The difficulty of this site is that it mixes characters. A greasy patch formed by helices lies beside polar side chains, while a neighbouring strand and loop add a lysine and an exposed tryptophan. A binder has to bury oily surface and still satisfy charge and polarity at the edges. The target is a winged helix-turn-helix transcriptional regulator from Candidatus Limadaptatus, a member of a fold family best known for binding DNA. The binder is a nanobody. All structures and outcomes described here were computed, not measured.

Target sequence: MEEKKFISICKALGDNNRMKIVKMLKKGSLCANDILKHLDCSQPTLSYHMKLLVESGIVRSRKQGLWTFYTVDRRVADNFAAHIVNVCTPAEELAKDADPAK
Starting nanobody: QVQLVESGGGSVQAGGSLRLSCAASGSISSLSDMGWFRQAPGKEREGVAALNVSSGKTYYADSVKGRFTVSLDNAKNTVYLQMNSLKPEDTALYYCAADDKNKETVYGYFDLSYWGQGTQVTVSA

Modelled complex:
Amino acid sequence: MEEKKFISICKALGDNNRMKIVKMLKKGSLCANDILKHLDCSQPTLSYHMKLLVESGIVRSRKQGLWTFYTVDRRVADNFAAHIVNVCTPAEELAKDADPAK
Amino acid sequence: QVQLVESGGGSVQAGGSLRLSCAASGSISSLSDMGWFRQAPGKEREGVAALNVSSGKTYYADSVKGRFTVSLDNAKNTVYLQMNSLKPEDTALYYCAADDKNKETVYGYFDLSYWGQGTQVTVSA
Repeated sequence: MEEKKFISICKALGDNNRMKIVKMLKKGSLCANDILKHLDCSQPTLSYHMKLLVESGIVRSRKQGLWTFYTVDRRVADNFAAHIVNVCTPAEELAKDADPAK
Repeated sequence: QVQLVESGGGSVQAGGSLRLSCAASGSISSLSDMGWFRQAPGKEREGVAALNVSSGKTYYADSVKGRFTVSLDNAKNTVYLQMNSLKPEDTALYYCAADDKNKETVYGYFDLSYWGQGTQVTVSA
């Protein structure tokens, strides 16, 4: 995963409201109106949150007619999780995993 | 610039029918989707029906499927909403809305490019 993209996702997920939004999406795809019903925020504030989540790549948007639906991009989420593990792994352990003798 | 003008609202008894019209004018070649939202007093505005202008594909809220039909007359640049088997819960101010294919990402209905003035539909028990 590219470092700029990784940092962008960290910034997008580093908010209480945006984490709540991502957790709502565990149920599947939701439209903006469904999200707004469960958040105590204004419409412009929701637009700002969705913009940050979509621009980071962790959330995908899909327009169907006049509705905008959101889902977590599973491939991006998996790559993000793997990148955190790699960044937090000591260099000695990374070299051990690369040993072809195992 | 696009202008949307609704008409056809009114009062009917439950089980009745109404047909709403939305005439589009101006730079209408930029429109990607057109459709209908509604707002009852004290409730959030909600999507009712929409169509993609180029493909003709239609979309409906679950609450209106089988009862409402959205259609487009390309010659008149007019979107219709045929509302059958009307119920008291369909009472609302109905808005025509449209999206511009050249605009940035729309994050919700509150970001849609063009709105009509609204037309009242009242369904008596």

Residues are numbered sequentially along each chain. On the target, Ala32, Leu36, Leu46, Met50 and Val54 supply helical grease, with Gln43, Ser47 and Lys51 among them. Lys63, Gln64, Trp67, Thr68 and Tyr70 lie in strands, and Gly65 and Leu66 in a loop. In the starting model, the nanobody's CDR3 covered the helices, while CDR1 and CDR2 helped cover the strand and loop.

## Design 1: positions 107 and 110

This design combined two CDR3 substitutions, Tyr107 to Phe and Phe110 to Val, and was predicted to bind far worse than the start, which remained the running best. Tyr107 had packed on the target's Ser47, Met50, Lys51, Val54 and Tyr70, with a backbone hydrogen bond to Tyr70. Phe110 had covered Ala32, Gln43, Leu46 and Ser47. The variant's placement was too uncertain to read new contacts. Losing the tyrosine's hydroxyl or the phenylalanine's bulk may have hurt, but the pair cannot be separated.

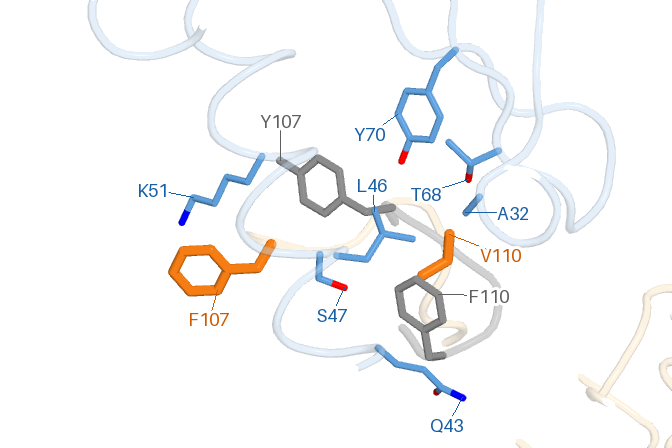
Close-up of Tyr107 to Phe and Phe110 to Val, laid onto the earlier design's pose, with the old side chains gray, the new ones orange and target residues including Gln43, Leu46, Ser47 and Tyr70 blue. Only one of the repeated predictions is pictured each time, with dashes for its possible hydrogen bonds; the text counts only contacts that most of the models share.

## Design 2: position 52

Asn52 to Asp, in CDR2, was the only substitution, and computed binding went down; the start stayed in place. Asn52 had made no lasting contact with the target, and the aspartate's pose was not reliable. The substitution adds a negative charge, but the contacts do not explain the loss.

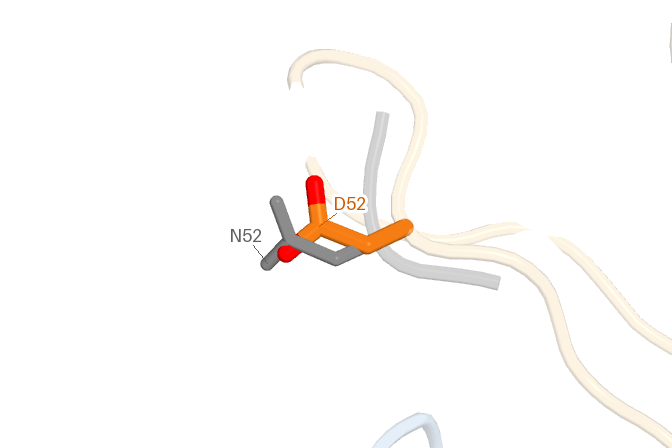
Close-up of Asn52 to Asp, with no target residue close enough to be drawn.

## Design 3: positions 35, 59 and 110

Here Gly35 to Leu in CDR1, Tyr59 to Asp in CDR2 and Phe110 to His in CDR3 came together. The design underperformed the start in silico by a wide margin and was not carried forward. Gly35 had only grazed the target's Leu66, whereas Tyr59 had packed on Gln64, Gly65 and Trp67, and Phe110 on the helical patch. No trustworthy new pose emerged. Replacing an aromatic ring with a charged side chain at position 59 is a plausible cost, though any of the three could be responsible.

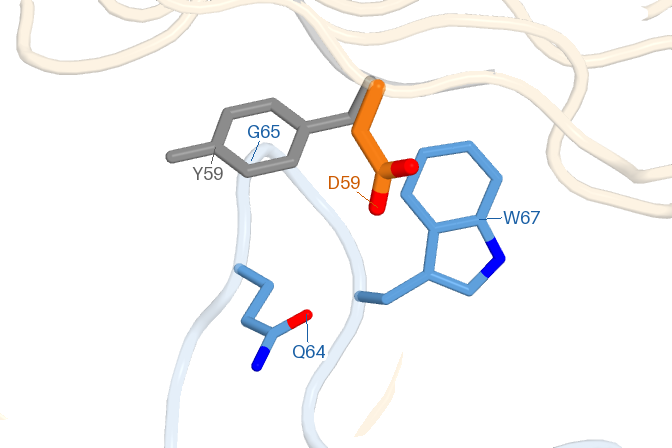
Close-up of Tyr59 to Asp, laid onto the earlier design's pose, with the target's Gln64, Gly65 and Trp67.

## Design 4: position 110

Phe110 to Ala, alone in CDR3, was predicted to bind better than the start and became the running best. The phenylalanine's packing on Ala32, Gln43, Leu46 and Ser47 gave way to smaller contacts with Gln43 and Pro44, while the binder's Val106 newly packed on Lys63. The large ring may have been more than this spot could comfortably hold, although the contacts do not prove it.

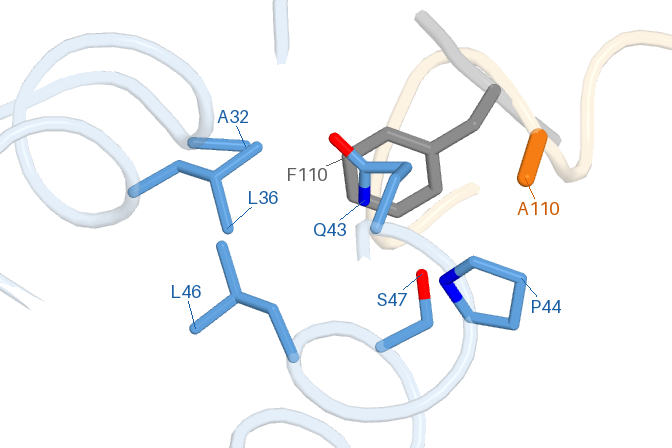
Close-up of Phe110 to Ala, with the target's Ala32, Leu36, Gln43, Pro44, Leu46 and Ser47.

## Design 5: positions 106 and 112

Two more CDR3 substitutions, Val106 to Phe and Leu112 to Ser, were made on the Ala110 design, and the modelled interface deteriorated sharply. The running best did not change. Val106 had packed on Lys63 and made a backbone hydrogen bond to Thr68; Leu112 had packed on Leu66. The new contacts could not be assigned with confidence. Serine offers less greasy surface to Leu66, which may have contributed, as may the bulkier phenylalanine.

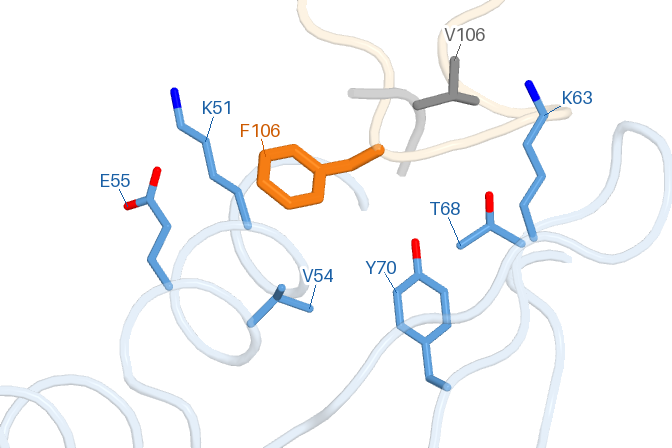
Close-up of Val106 to Phe, with target residues including Lys63, Thr68 and Tyr70.

## Design 6: positions 52, 55 and 108

Asn52 to Asp and Ser55 to Thr in CDR2 were joined by Gly108 to Val in CDR3. Predicted binding was stronger, and all three substitutions entered the running best. Neither CDR2 residue had a lasting target contact before or after. Gly108 had merely brushed the helical patch, but Val108 packed on Ala32, Gln43, Leu46 and Ser47, the same surface Phe110 once covered. Added greasy surface is a reasonable explanation, though this design alone cannot assign the credit. Asn52 to Asp, unfavourable by itself on the start, was acceptable in this company.

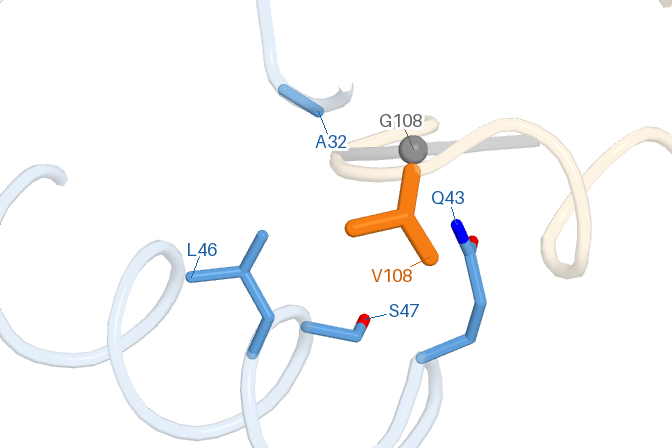
Close-up of Gly108 to Val, with the target's Ala32, Gln43, Leu46 and Ser47.

## Design 7: positions 107 and 110

With Tyr107 to His and Ala110 to Asp, both in CDR3, the design was predicted to bind far worse, leaving the running best as it was. Tyr107 still had its broad packing around Met50, Val54 and Tyr70, and Ala110 packed on Gln43 while its backbone hydrogen-bonded to the same residue. The model could not settle the replacements. Both are more polar than what they replaced, which may suit this partly greasy surface poorly; their effects remain entangled.

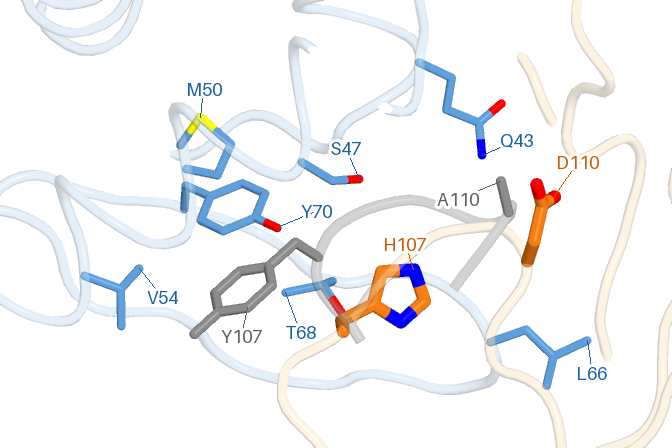
Close-up of Tyr107 to His and Ala110 to Asp, with target residues including Gln43, Ser47, Met50, Val54 and Tyr70.

## Design 8: position 108

Val108 to Gly reversed one earlier CDR3 substitution by itself. Computed binding went down heavily, so valine stayed. Its packing on Ala32, Gln43, Leu46 and Ser47 shrank to glancing contact with Gln43, Ser47, Thr68 and Tyr70. A hydrogen bond from the binder's Glu44 to Gln43 also disappeared. The likely reason is simple: glycine has no side chain with which to cover the patch. This isolates a predicted benefit of Val108 in this background.

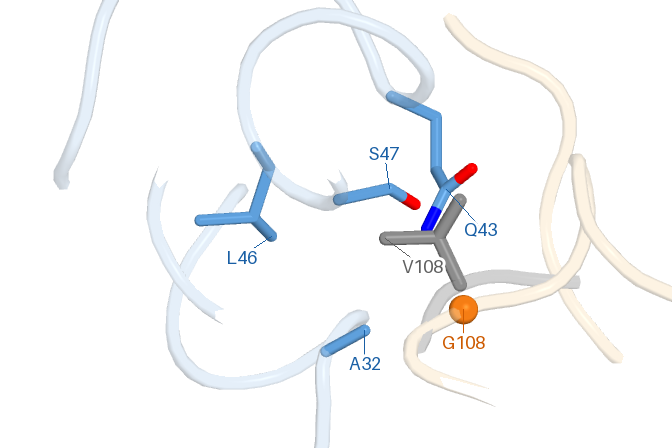
Close-up of Val108 to Gly, with the target's Ala32, Gln43, Leu46 and Ser47.

## Design 9: positions 107 and 112

Tyr107 to Phe returned, this time with Leu112 to Trp, also in CDR3. The result was much weaker predicted binding, and neither substitution was kept. Tyr107 had spanned Ser47 to Val54 and reached Tyr70, while Leu112 had packed on Leu66. The new arrangement was not dependable. Tryptophan's size could be a problem beside Leu66, but the missing tyrosine hydroxyl is an equally open possibility.

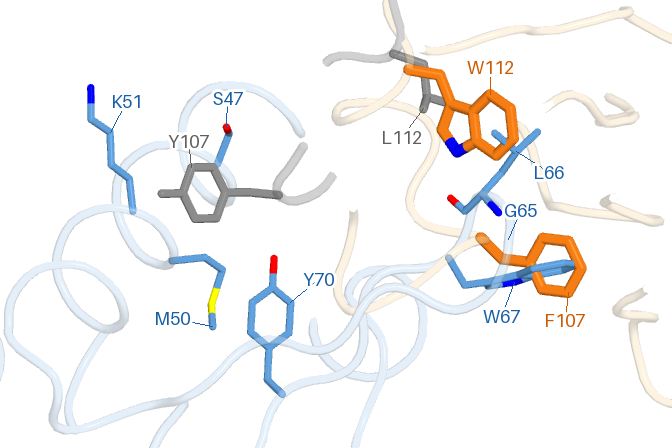
Close-up of Tyr107 to Phe and Leu112 to Trp, laid onto the earlier design's pose, with target residues including Met50, Lys51, Leu66 and Tyr70.

## Design 10: position 59

Tyr59 to Ala, a lone CDR2 substitution, fell far behind the running best in silico and was dropped. The tyrosine had packed on Gln64, Gly65 and Trp67; alanine kept only the contact with Trp67. Lost aromatic surface probably accounts for much of the decline.

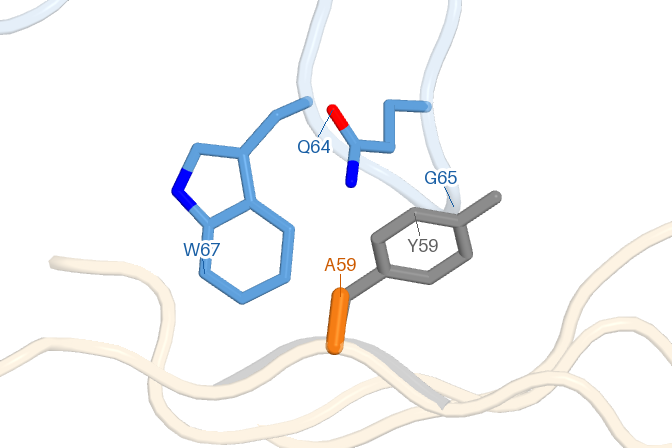
Close-up of Tyr59 to Ala, with the target's Gln64, Gly65 and Trp67.

## Design 11: position 108

Val108 to Ile was the sole substitution, in CDR3, and the modelled interface deteriorated markedly; valine was retained. Isoleucine still packed on Ala32, Gln43 and Ser47 but lost Leu46. The binder's Tyr109 gained packing on Asn33 and a hydrogen bond to Gln43, without rescuing the prediction. The slightly larger side chain may fit less well here.

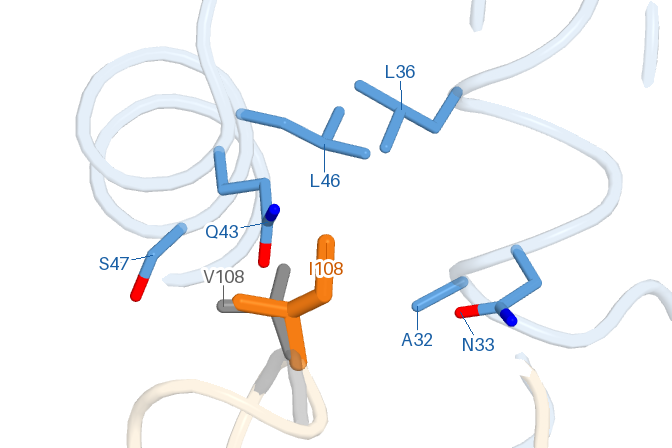
Close-up of Val108 to Ile, with target residues including Ala32, Asn33, Gln43, Leu46 and Ser47.

## Design 12: positions 32, 106 and 108

Ser32 to Lys in CDR1 accompanied Val106 to Ile and Val108 to Asp in CDR3. This design was predicted to bind far worse, and the running best stood. Ser32 had lightly touched Lys63, Val106 had made its backbone hydrogen bond to Thr68, and Val108 had covered the helical patch. The new pose was unclear. A charged aspartate in place of a greasy valine is a likely liability, as is a lysine near Lys63, but the shares are unknown.

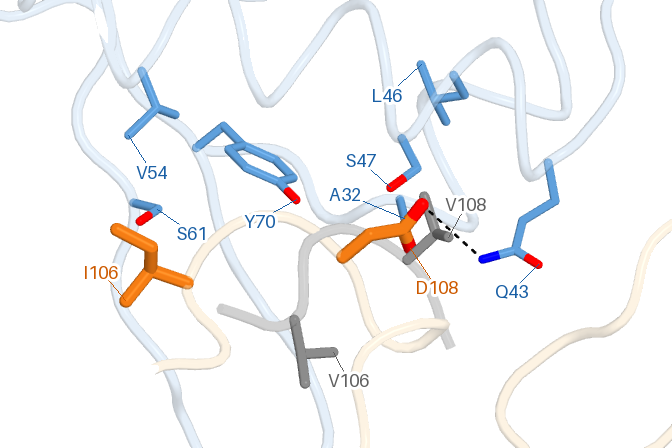
Close-up of Val108 to Asp and Val106 to Ile, with target residues including Ala32, Gln43, Leu46, Ser47 and Tyr70.

## Design 13: positions 33 and 108

Asp33 to Leu in CDR1 was paired with Val108 to Ala in CDR3, and computed binding went down by a large amount. Neither was carried forward. Asp33 had formed a salt bridge with Lys63 and packed on Gly65 and Leu66; Val108 had held the helical patch. No new contacts could be read reliably. Leucine cannot pair with the lysine's charge, and alanine offers less surface, so either change may have contributed.

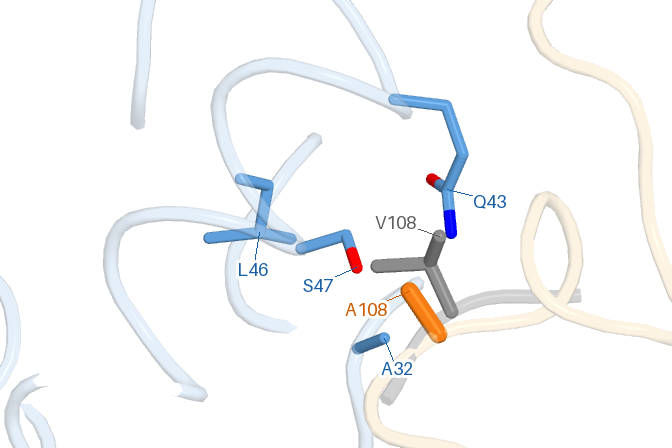
Close-up of Val108 to Ala, with the target's Ala32, Gln43, Leu46 and Ser47.

## Design 14: positions 32 and 105

Ser32 to Thr in CDR1 and Thr105 to Val in CDR3 together outperformed the running best in silico and replaced it. Position 32 only grazed Lys63 before and after, and position 105 had no lasting target contact in either version. Tyr109 gained packing on Asn33, but that hardly explains the improvement, and the two substitutions were not separated.

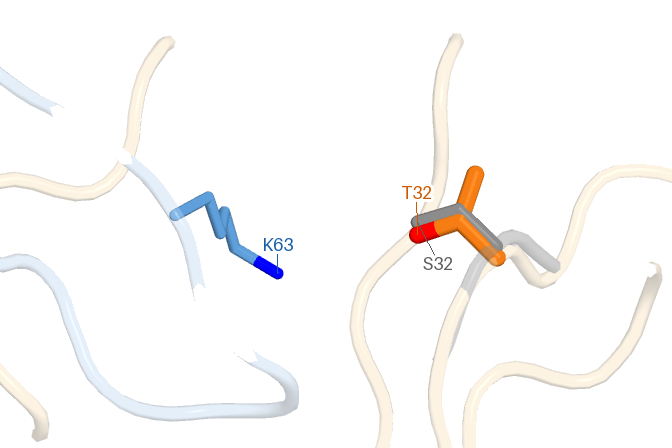
Close-up of Ser32 to Thr, with the target's Lys63.

## Design 15: position 54

Ser54 to Gly in CDR2 left predicted binding essentially unchanged, and the running best kept its serine. Neither residue made a lasting contact with the target, which fits the flat result.

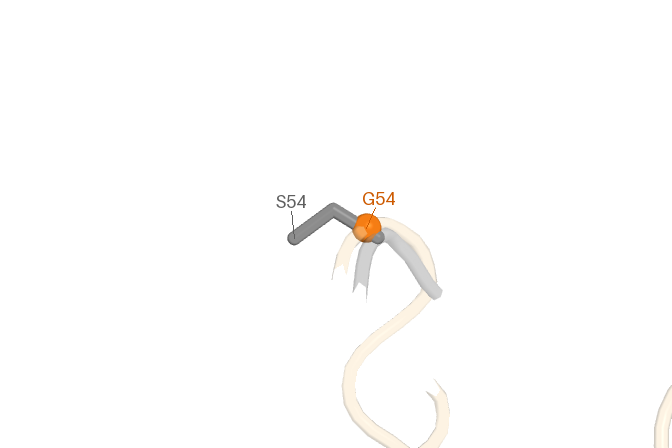
Close-up of Ser54 to Gly, with no target residue close enough to be drawn.

## Design 16: positions 103 and 112

Lys103 to Asn and Leu112 to Ile, both in CDR3, yielded far weaker predicted binding than the running best, which was left unaltered. Position 103 had no lasting target contact in either version, and isoleucine still packed on Leu66 as leucine had. The listed contacts therefore do not explain the drop.

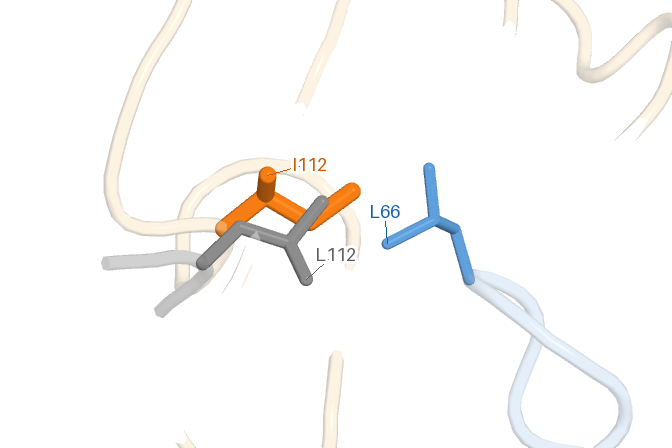
Close-up of Leu112 to Ile, with the target's Leu66.

## The overall best

The best design overall was the one from Design 14, predicted to bind far better than the start. It carries Ser32 to Thr, Asn52 to Asp, Ser55 to Thr, Thr105 to Val, Gly108 to Val and Phe110 to Ala.

Final nanobody: QVQLVESGGGSVQAGGSLRLSCAASGSISSLTDMGWFRQAPGKEREGVAALDVSTGKTYYADSVKGRFTVSLDNAKNTVYLQMNSLKPEDTALYYCAADDKNKEVVYVYADLSYWGQGTQVTVSA

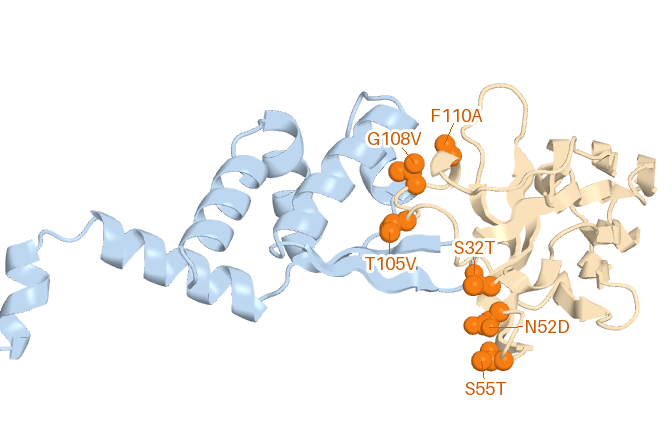
The whole final complex, with the target pale blue, the binder pale orange and the side chains that differ from the start shown as orange spheres.

## What this target wants from a binder

The predictions favor a medium-sized greasy side chain at binder position 108, against the target's Ala32, Gln43, Leu46 and Ser47. Valine served best there; glycine and isoleucine each failed alone, while alanine and aspartate failed only in combinations. At 110, small alanine beat phenylalanine, and valine, histidine and aspartate appeared only in losing groups.

Position 59 favors an aromatic tyrosine over Gln64, Gly65 and Trp67, since alanine alone was costly. Tyr107 and Leu112 are best kept, with more doubt, because every replacement came with a partner. Asp33 and Asp99 both form modelled salt bridges with Lys63, so negative charge looks suitable there, although Asp33 was changed only in a pair and Asp99 never.

What the predictions advise against is trimming Tyr59, or emptying or enlarging position 108. Putting charge against the helical patch also looks risky, though that was never tested in isolation. Residues away from the contacts still deserve care: some shifted the prediction for reasons the interface does not reveal.